The target is toxin RelE from Actinomycetota.

Target sequence (residues named without a prefix): MSWTVGLASTARRDIDKLPPRLVSAVVEFIFGALARDPRRVGTPLRGDFEGQWSARRGDYRVLYMLDDHRGQIVVTRVGHRSQVYRPR

Starting antibody Fv (heavy chain H: and light chain L:, each numbered sequentially): VH: EVQLVESGGGLVQPGRSLTLSCGASGFSFSLNTMHWVRQAPGKGLEWVSGIQPFNGKPGYADSVKGRFIISRDNAKNSLYLHMRSLTAEDTALYYCAKLGVSDRSIYFFLDYWGQGTLVTVSS VL: QSVLTQPPSVSAAPGQKVAISCSGSTSNIGKGYVSWYQQFPGTAPKLLLYDNNKRPSGIPDRFSGSKSGTSATLGITGLQTGDEAVYFCSTGGLGDNLELFGGGTKLTVL

Computed backbone of the complex, before any changes:
Amino acid sequence: MSWTVGLASTARRDIDKLPPRLVSAVVEFIFGALARDPRRVGTPLRGDFEGQWSARRGDYRVLYMLDDHRGQIVVTRVGHRSQVYRPR
Amino acid sequence: EVQLVESGGGLVQPGRSLTLSCGASGFSFSLNTMHWVRQAPGKGLEWVSGIQPFNGKPGYADSVKGRFIISRDNAKNSLYLHMRSLTAEDTALYYCAKLGVSDRSIYFFLDYWGQGTLVTVSS
Amino acid sequence: QSVLTQPPSVSAAPGQKVAISCSGSTSNIGKGYVSWYQQFPGTAPKLLLYDNNKRPSGIPDRFSGSKSGTSATLGITGLQTGDEAVYFCSTGGLGDNLELFGGGTKLTVL
């Protein structure tokens, strides 16, 4: 059973800025392994990012929120680990 | 500009089939979940079907399950609804709609809609 | 038969205010978020509010929303004749990709 995934506007803009060779791998991860088991592939964040999760793909991170009741994931950010946690 | 343009509606007899199309532009179609919503004349809105990008996972309302098939072609920026075994209760204006996602909460809504294509099922 | 219940119609004079209710259940509105759509005659629905009370760009602040328990309310102040439309509430249902709509409320500005 797979979770329903939505990409927030911030995440869509982040994906548009990725090097082309990374786009398909990141999107396949989001709609694949992340959608199947979001708690297994990621780690809950703390502090200023309380309520969000982070999944790792090499030097890149996918930030997301979960709703267990509806089985829904909202991906909020995608980016390099050095940039993805900074405010916009 | 986001644009959604439906086509393929018309008059059909009960029991027959019809395929609707929706052409999309102005956004990354391949990254977005797409939906069909219908509105019977003088009535309210009824969600019909949705389809996720990439994994192609469909969802259907109980009223159409087993009769309608949603599909997409990301290369053509196109969404389809294949309708079979049509009845008079399927008569409606059919809208193509794009999933919108909140940046602040886990919530989905329909942020852009097409103008609709009319399907009339009558003998 | 709509899962979300709205009054069929409401009316008020220009310059006044109105509230349009949307009643659901614990499993839909109670555990979810509400959006509102505005539909003028002969046109497609348009997103009016999302996330219970957020306005998309271009929607004036005289449109407001709230949610309490299993009910939601669309508030419109400073009514204008151009606000005459049908207003639908919506929320996500249980299961994959399901959206639930209210039956719609026709607003008349007299």

All structures and binding effects here come from computation, not measurement.

## Design 1

H:V101 in CDR-H3 rests against target residues G6, L7, A8 and V74. How does binding shift, if at all, with H:V101→F?

Prediction: It shifts sharply downward. No reliable bound arrangement emerges, perhaps because the site is too snug for an aromatic ring. The starting antibody remains the template, the best design so far, on which the next is built.

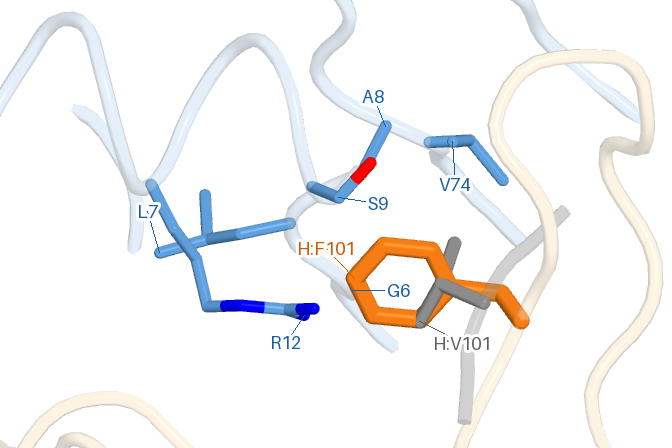
H:V101→F near G6, L7, A8 and V74, with the old side chain gray, the new one orange and target residues blue. Only one of the repeated predictions is pictured each time, with dashes for its possible hydrogen bonds; the text counts only contacts that most of the models share.

## Design 2

In CDR-H3, H:D103 hydrogen-bonds to S9 and H:S105 grazes M65 and V74, while L:T91 in CDR-L3 brushes R70. What do H:D103→T, H:S105→V and L:T91→Y do to binding?

Prediction: They impair it. L:Y91 settles against R70, but H:T103 and H:V105 make only faint contact. The S9 bonds disappear, along with CDR-L1 contacts to H69 and R70. These losses probably outweigh the gain, though no single substitution can be blamed.

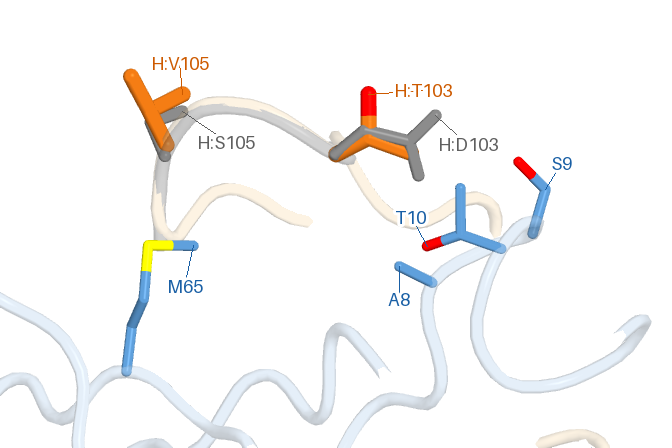
H:D103→T and H:S105→V near A8, S9, T10 and M65.

## Design 3

H:N32 in CDR-H1 just reaches R12 on a target helix. Does H:N32→H leave affinity intact?

Prediction: No, affinity drops. Histidine engages R12 no more closely. H:Y107 gains contact with R70 and H:K57 loses its hydrogen bond to S2, a trade that does not clearly explain the drop.

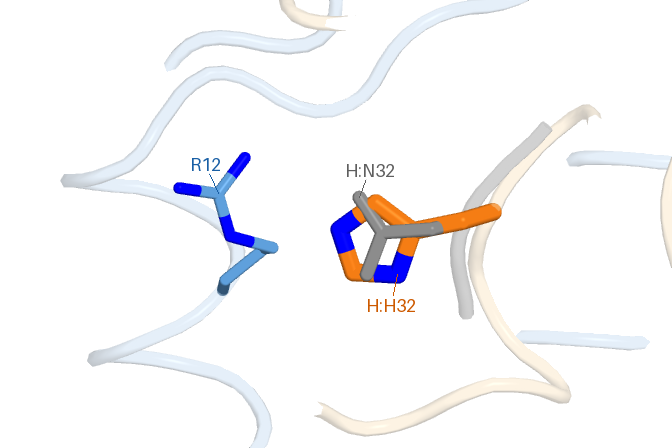
H:N32→H beside R12.

## Design 4

H:N32 skims R12, while in CDR-H2, H:F54 lies against V27 and F31 and H:K57 hydrogen-bonds to the S2 backbone. Will a design with H:N32→E, H:F54→L and H:K57→H bind worse?

Prediction: No, better. H:E32 forms a salt bridge with R12, H:L54 contacts V27, E28 and F31, and H:H57 rests on S2. H:Q52 gains a hydrogen bond to the W3 backbone, while H:V101 loses A8. Pairing opposite charges plausibly helps, but the substitutions are not tested separately. All three enter the template.

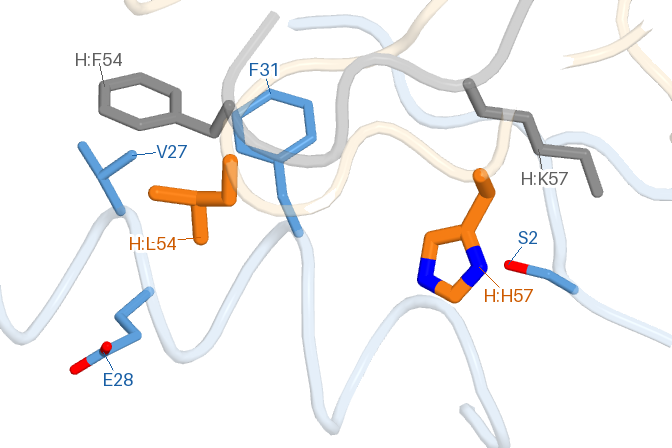
H:F54→L and H:K57→H with S2, V27, E28 and F31.

## Design 5

L:G95 in CDR-L3 has only glancing contact with R70. Which way, if any, does L:G95→D move binding?

Prediction: It moves downward. The aspartate merely brushes M1, and the contacts offer no clear cause.

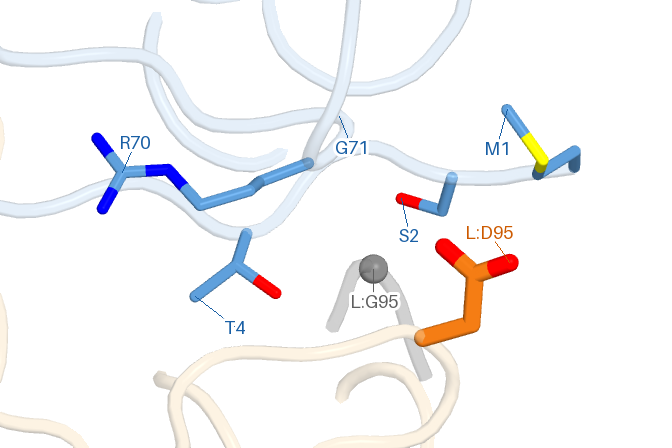
L:G95→D near M1, S2, T4 and R70.

## Design 6

H:F108 in CDR-H3 covers the strand residues T4, G6, Q72 and V74. What effect does H:F108→H have on binding?

Prediction: It impairs binding severely. Histidine keeps only Q72, H:Q52 loses its bond to the V5 backbone, and H:I106 loses L66 and Q72. A smaller, more polar ring seems unable to span both strands.

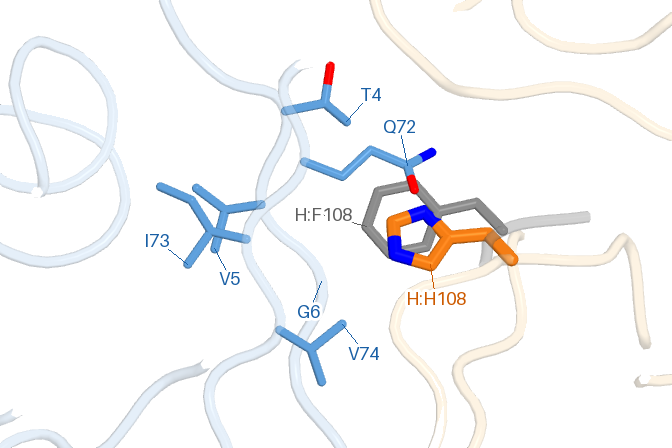
H:F108→H with T4, G6, Q72 and V74.

## Design 7

H:V101 sits against G6, L7 and V74, while L:G32 in CDR-L1 and L:G95 graze R70. Does affinity survive H:V101→P, L:G32→K and L:G95→S unchanged?

Prediction: No, it falls steeply. The antibody shifts position, with H:P101 on S9, L:S95 hydrogen-bonded to T4 and L:K32 lacking a lasting partner. H:L31 gains I15 and H:I106 trades M65 for G6, but H:Q52 loses its bonds to W3 and V5. Proline may distort CDR-H3, although its effect is not isolated.

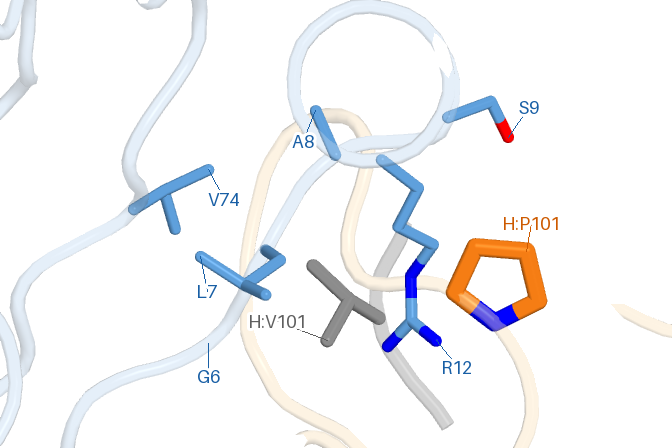
H:V101→P near G6, L7, S9 and V74.

## Design 8

H:L54 leans on the helical residues V27, E28 and F31. Is the H:L54→M design going to bind worse?

Prediction: No, about equally. Methionine reaches the same residues, suggesting that either hydrophobic side chain suits this patch. The template keeps leucine.

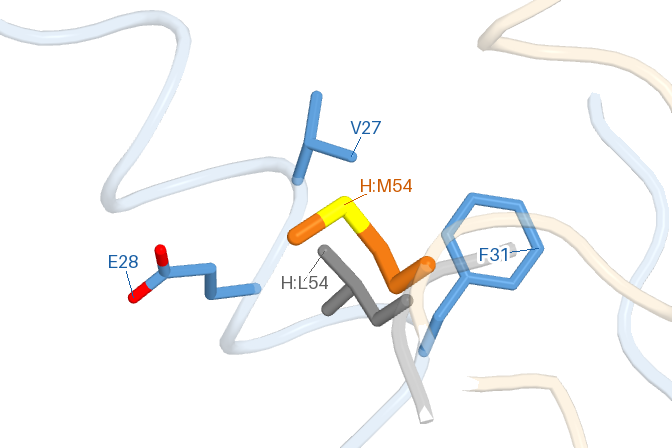
H:L54→M with V27, E28 and F31.

## Design 9

H:S105 in CDR-H3 lightly touches V74. How does binding shift, if at all, with H:S105→P?

Prediction: It shifts upward. Proline makes no persistent contact, but neighbouring H:R104 now lies against M65. H:D103 loses its S9 bonds and H:L54 loses F31, so contacts alone do not explain the gain. Proline restricts the backbone and may hold the loop in a useful shape. It joins the template.

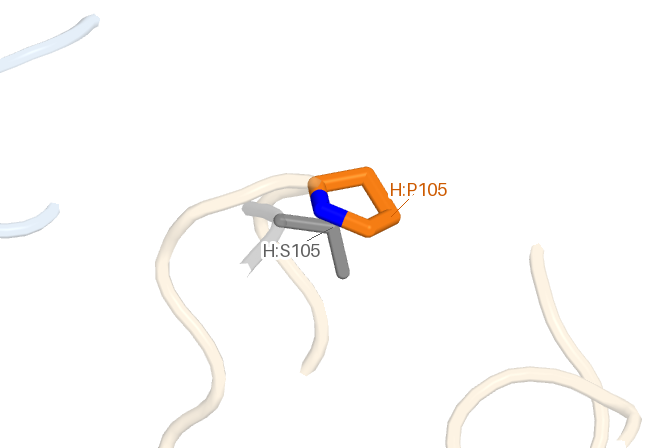
H:S105→P, with no target residue close enough to draw.

## Design 10

H:H57 touches and hydrogen-bonds to S2, H:V101 contacts G6, L7 and V74, and H:D103 also meets V74. What do H:H57→K, H:V101→P and H:D103→P do to binding?

Prediction: They weaken it greatly. The antibody cannot be placed on the target with confidence. Two more prolines may overconstrain CDR-H3, but the three effects cannot be separated.

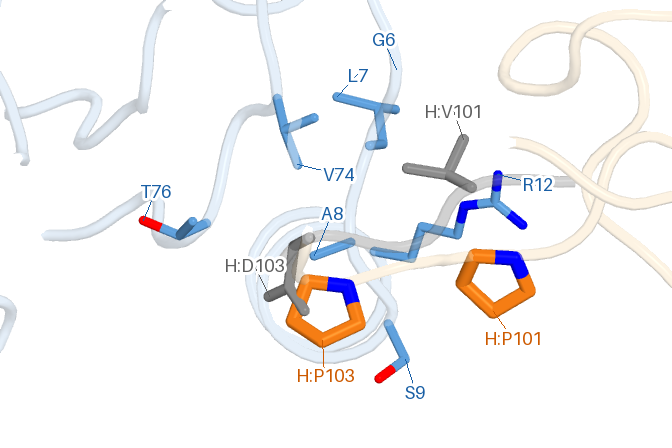
H:V101→P and H:D103→P near G6, L7, S9 and V74.

## Design 11

H:P53 in CDR-H2 rests on F31, H:D103 contacts V74, and L:G92 in CDR-L3 skims R70. Do H:P53→I, H:D103→N and L:G92→K leave affinity intact?

Prediction: No, affinity drops sharply. H:I53 reaches V27 and F31, and L:K92 contacts Q72 and bonds through its backbone to R70. However, H:N103 only grazes A8 and T76, and H:I106 loses Q72. A looser CDR-H3 may contribute, though the size of the drop is unexplained.

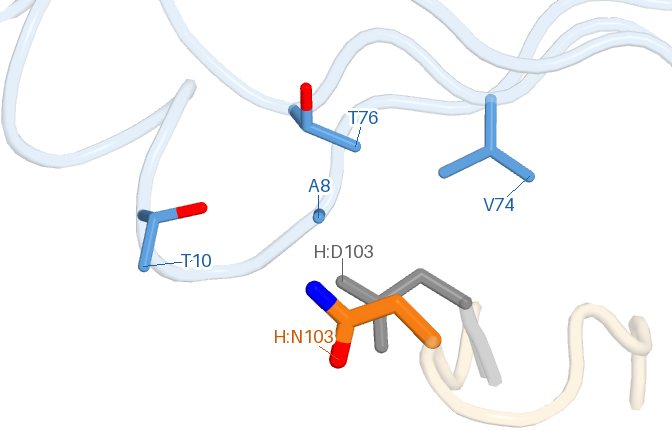
H:D103→N near A8, T10, V74 and T76.

## Design 12

H:E32 forms a salt bridge with R12. Will the H:E32→H design bind worse?

Prediction: Yes, worse. Histidine touches and hydrogen-bonds to R12, H:L31 swaps L7 for R12, and the contacts of H:Q52 with V5 and H:L54 with E28 vanish. A mostly neutral ring probably cannot replace the charge pair, which supports a role for glutamate in design 4.

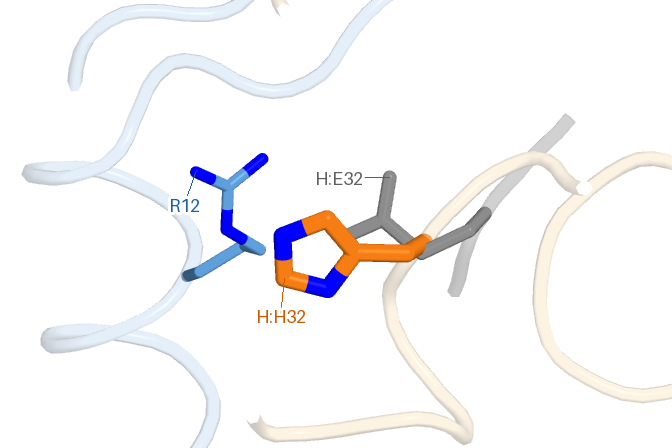
H:E32→H beside R12.

## Design 13

H:I106 in CDR-H3 nestles among M65, L66, D67, Q72 and V74. L:S27 in CDR-L1 has no stable contact, and L:G95 brushes S2, T4 and R70. Which way, if any, do H:I106→Y, L:S27→F and L:G95→P move binding?

Prediction: It stays about level. H:Y106 covers A8, M65, V74 and T76, L:P95 meets M1 and R70, and L:F27 stays unengaged. Hydrogen bonds form from H:D103 to S9 and L:G93 to T4, while H:Q52 loses V5 and H:R104 loses M65. Gains and losses may cancel, and the template is unchanged.

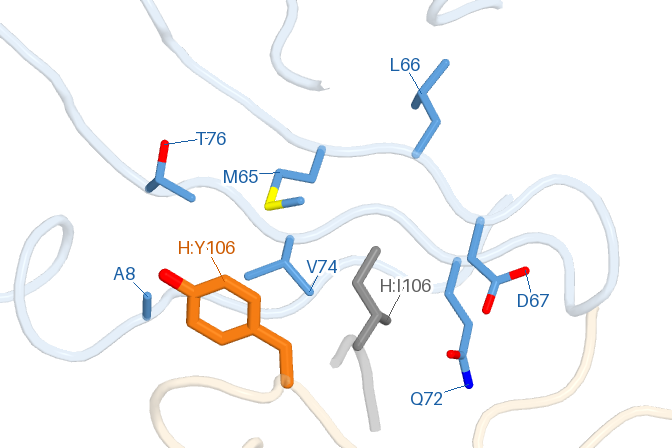
H:I106→Y among A8, M65, D67, V74 and T76.

## Design 14

L:K31 in CDR-L1 makes slight contact with R70. What does L:K31→L do to binding?

Prediction: It impairs binding. Leucine settles on H69, while H:I106 loses Q72. The new contact may come at the expense of CDR-H3's fit, but the cause is unclear.

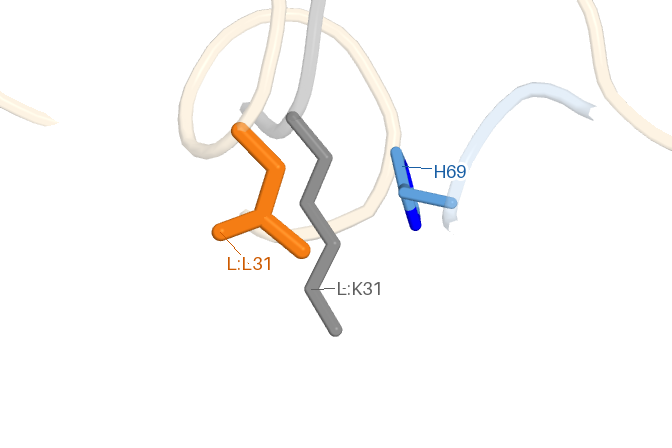
L:K31→L beside H69.

## Design 15

H:R104 contacts M65, H:F108 spans T4, V5, G6, Q72 and V74, and L:T91 grazes R70. Is affinity intact after H:R104→Y, H:F108→Q and L:T91→W?

Prediction: No, it falls drastically. No dependable complex is found. Given design 6, losing the phenylalanine is a likely cause, though the two new aromatic side chains could also interfere.

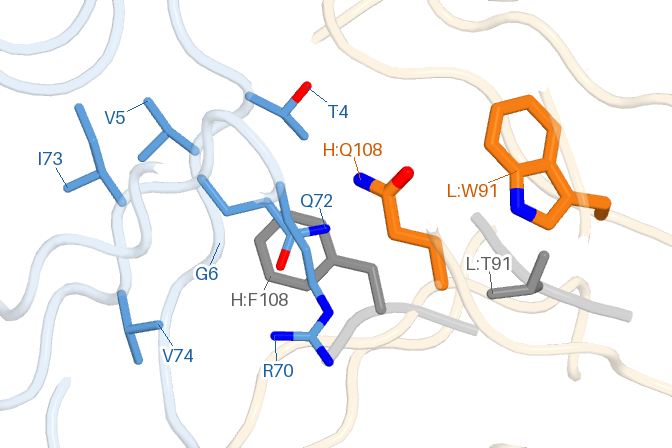
H:F108→Q and L:T91→W near T4, G6, R70, Q72 and V74.

## Design 16

L:D96 in CDR-L3 just reaches T4. Is the L:D96→T design going to bind worse?

Prediction: No, about equally. Threonine brushes T4 and R70, and H:I106 loses Q72 at no evident cost. The position seems too peripheral for its charge to matter much. The template keeps aspartate.

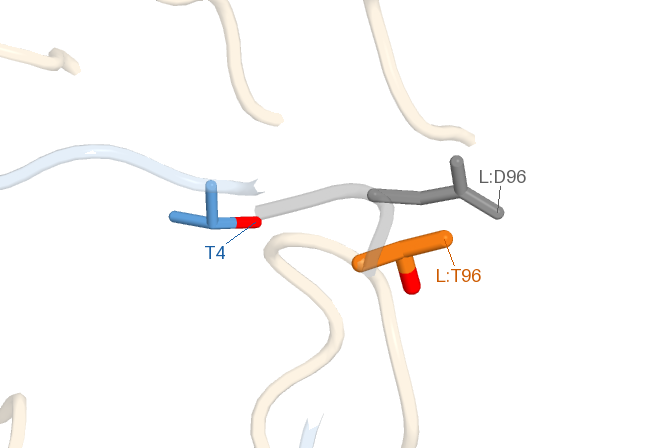
L:D96→T beside T4.

## Design 17

H:V101 lies against G6, L7 and V74. How does binding shift, if at all, with H:V101→I?

Prediction: It shifts downward. Isoleucine keeps G6 and L7 but not V74. H:Q52 loses its V5 bond and H:R104 loses M65, although H:K98 no longer sits near the like-charged R12. Even one extra carbon appears to disturb the fit.

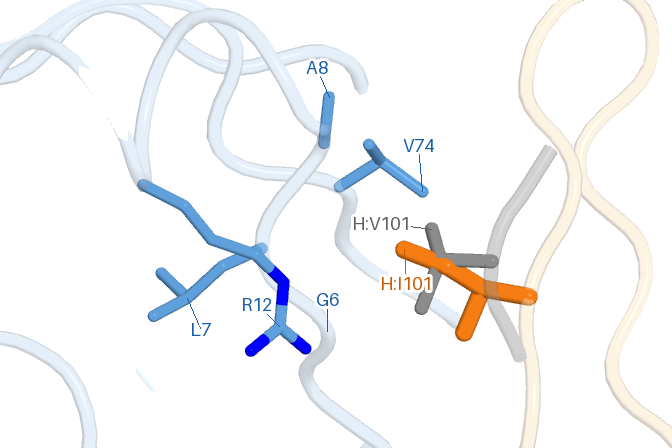
H:V101→I near G6, L7, A8 and V74.

## What RelE wants from a binder

Design 9 is the best overall, combining H:N32→E, H:F54→L, H:K57→H and H:S105→P. It is predicted to bind far better than the starting antibody, with a confidently modelled interface.

Final sequence: VH: EVQLVESGGGLVQPGRSLTLSCGASGFSFSLETMHWVRQAPGKGLEWVSGIQPLNGHPGYADSVKGRFIISRDNAKNSLYLHMRSLTAEDTALYYCAKLGVSDRPIYFFLDYWGQGTLVTVSS VL: QSVLTQPPSVSAAPGQKVAISCSGSTSNIGKGYVSWYQQFPGTAPKLLLYDNNKRPSGIPDRFSGSKSGTSATLGITGLQTGDEAVYFCSTGGLGDNLELFGGGTKLTVL

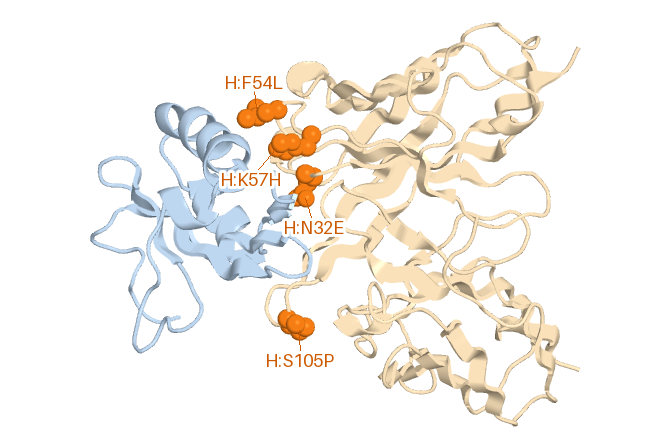
The whole final complex, with the target pale blue, the binder pale orange and side chains that differ from the start as orange spheres.

The predictions favor an interface carried by the heavy chain, with hydrophobic CDR-H3 side chains on the target strands around G6 and V74. They prefer compact H:V101 and aromatic, nonpolar H:F108. H:I106 extends this patch toward M65, and tyrosine is tolerated there in one combination. H:P105 appears to help indirectly, through loop shape.

Around that core, they favor a negative charge at H:32 facing R12 and a hydrophobic leucine or methionine at H:54 against V27 and E28. Supporting contacts come from H:L31 on L7, H:Q52 on T4 and the V5 backbone, H:P53 on F31 and H:H57 on S2.

They argue against larger residues at H:101, polar ones at H:108 and histidine at H:32. Proline at H:101 and replacements of H:D103 also fare poorly, though only tested alongside other substitutions. No design with a light-chain substitution improves predicted binding, even when it adds contacts.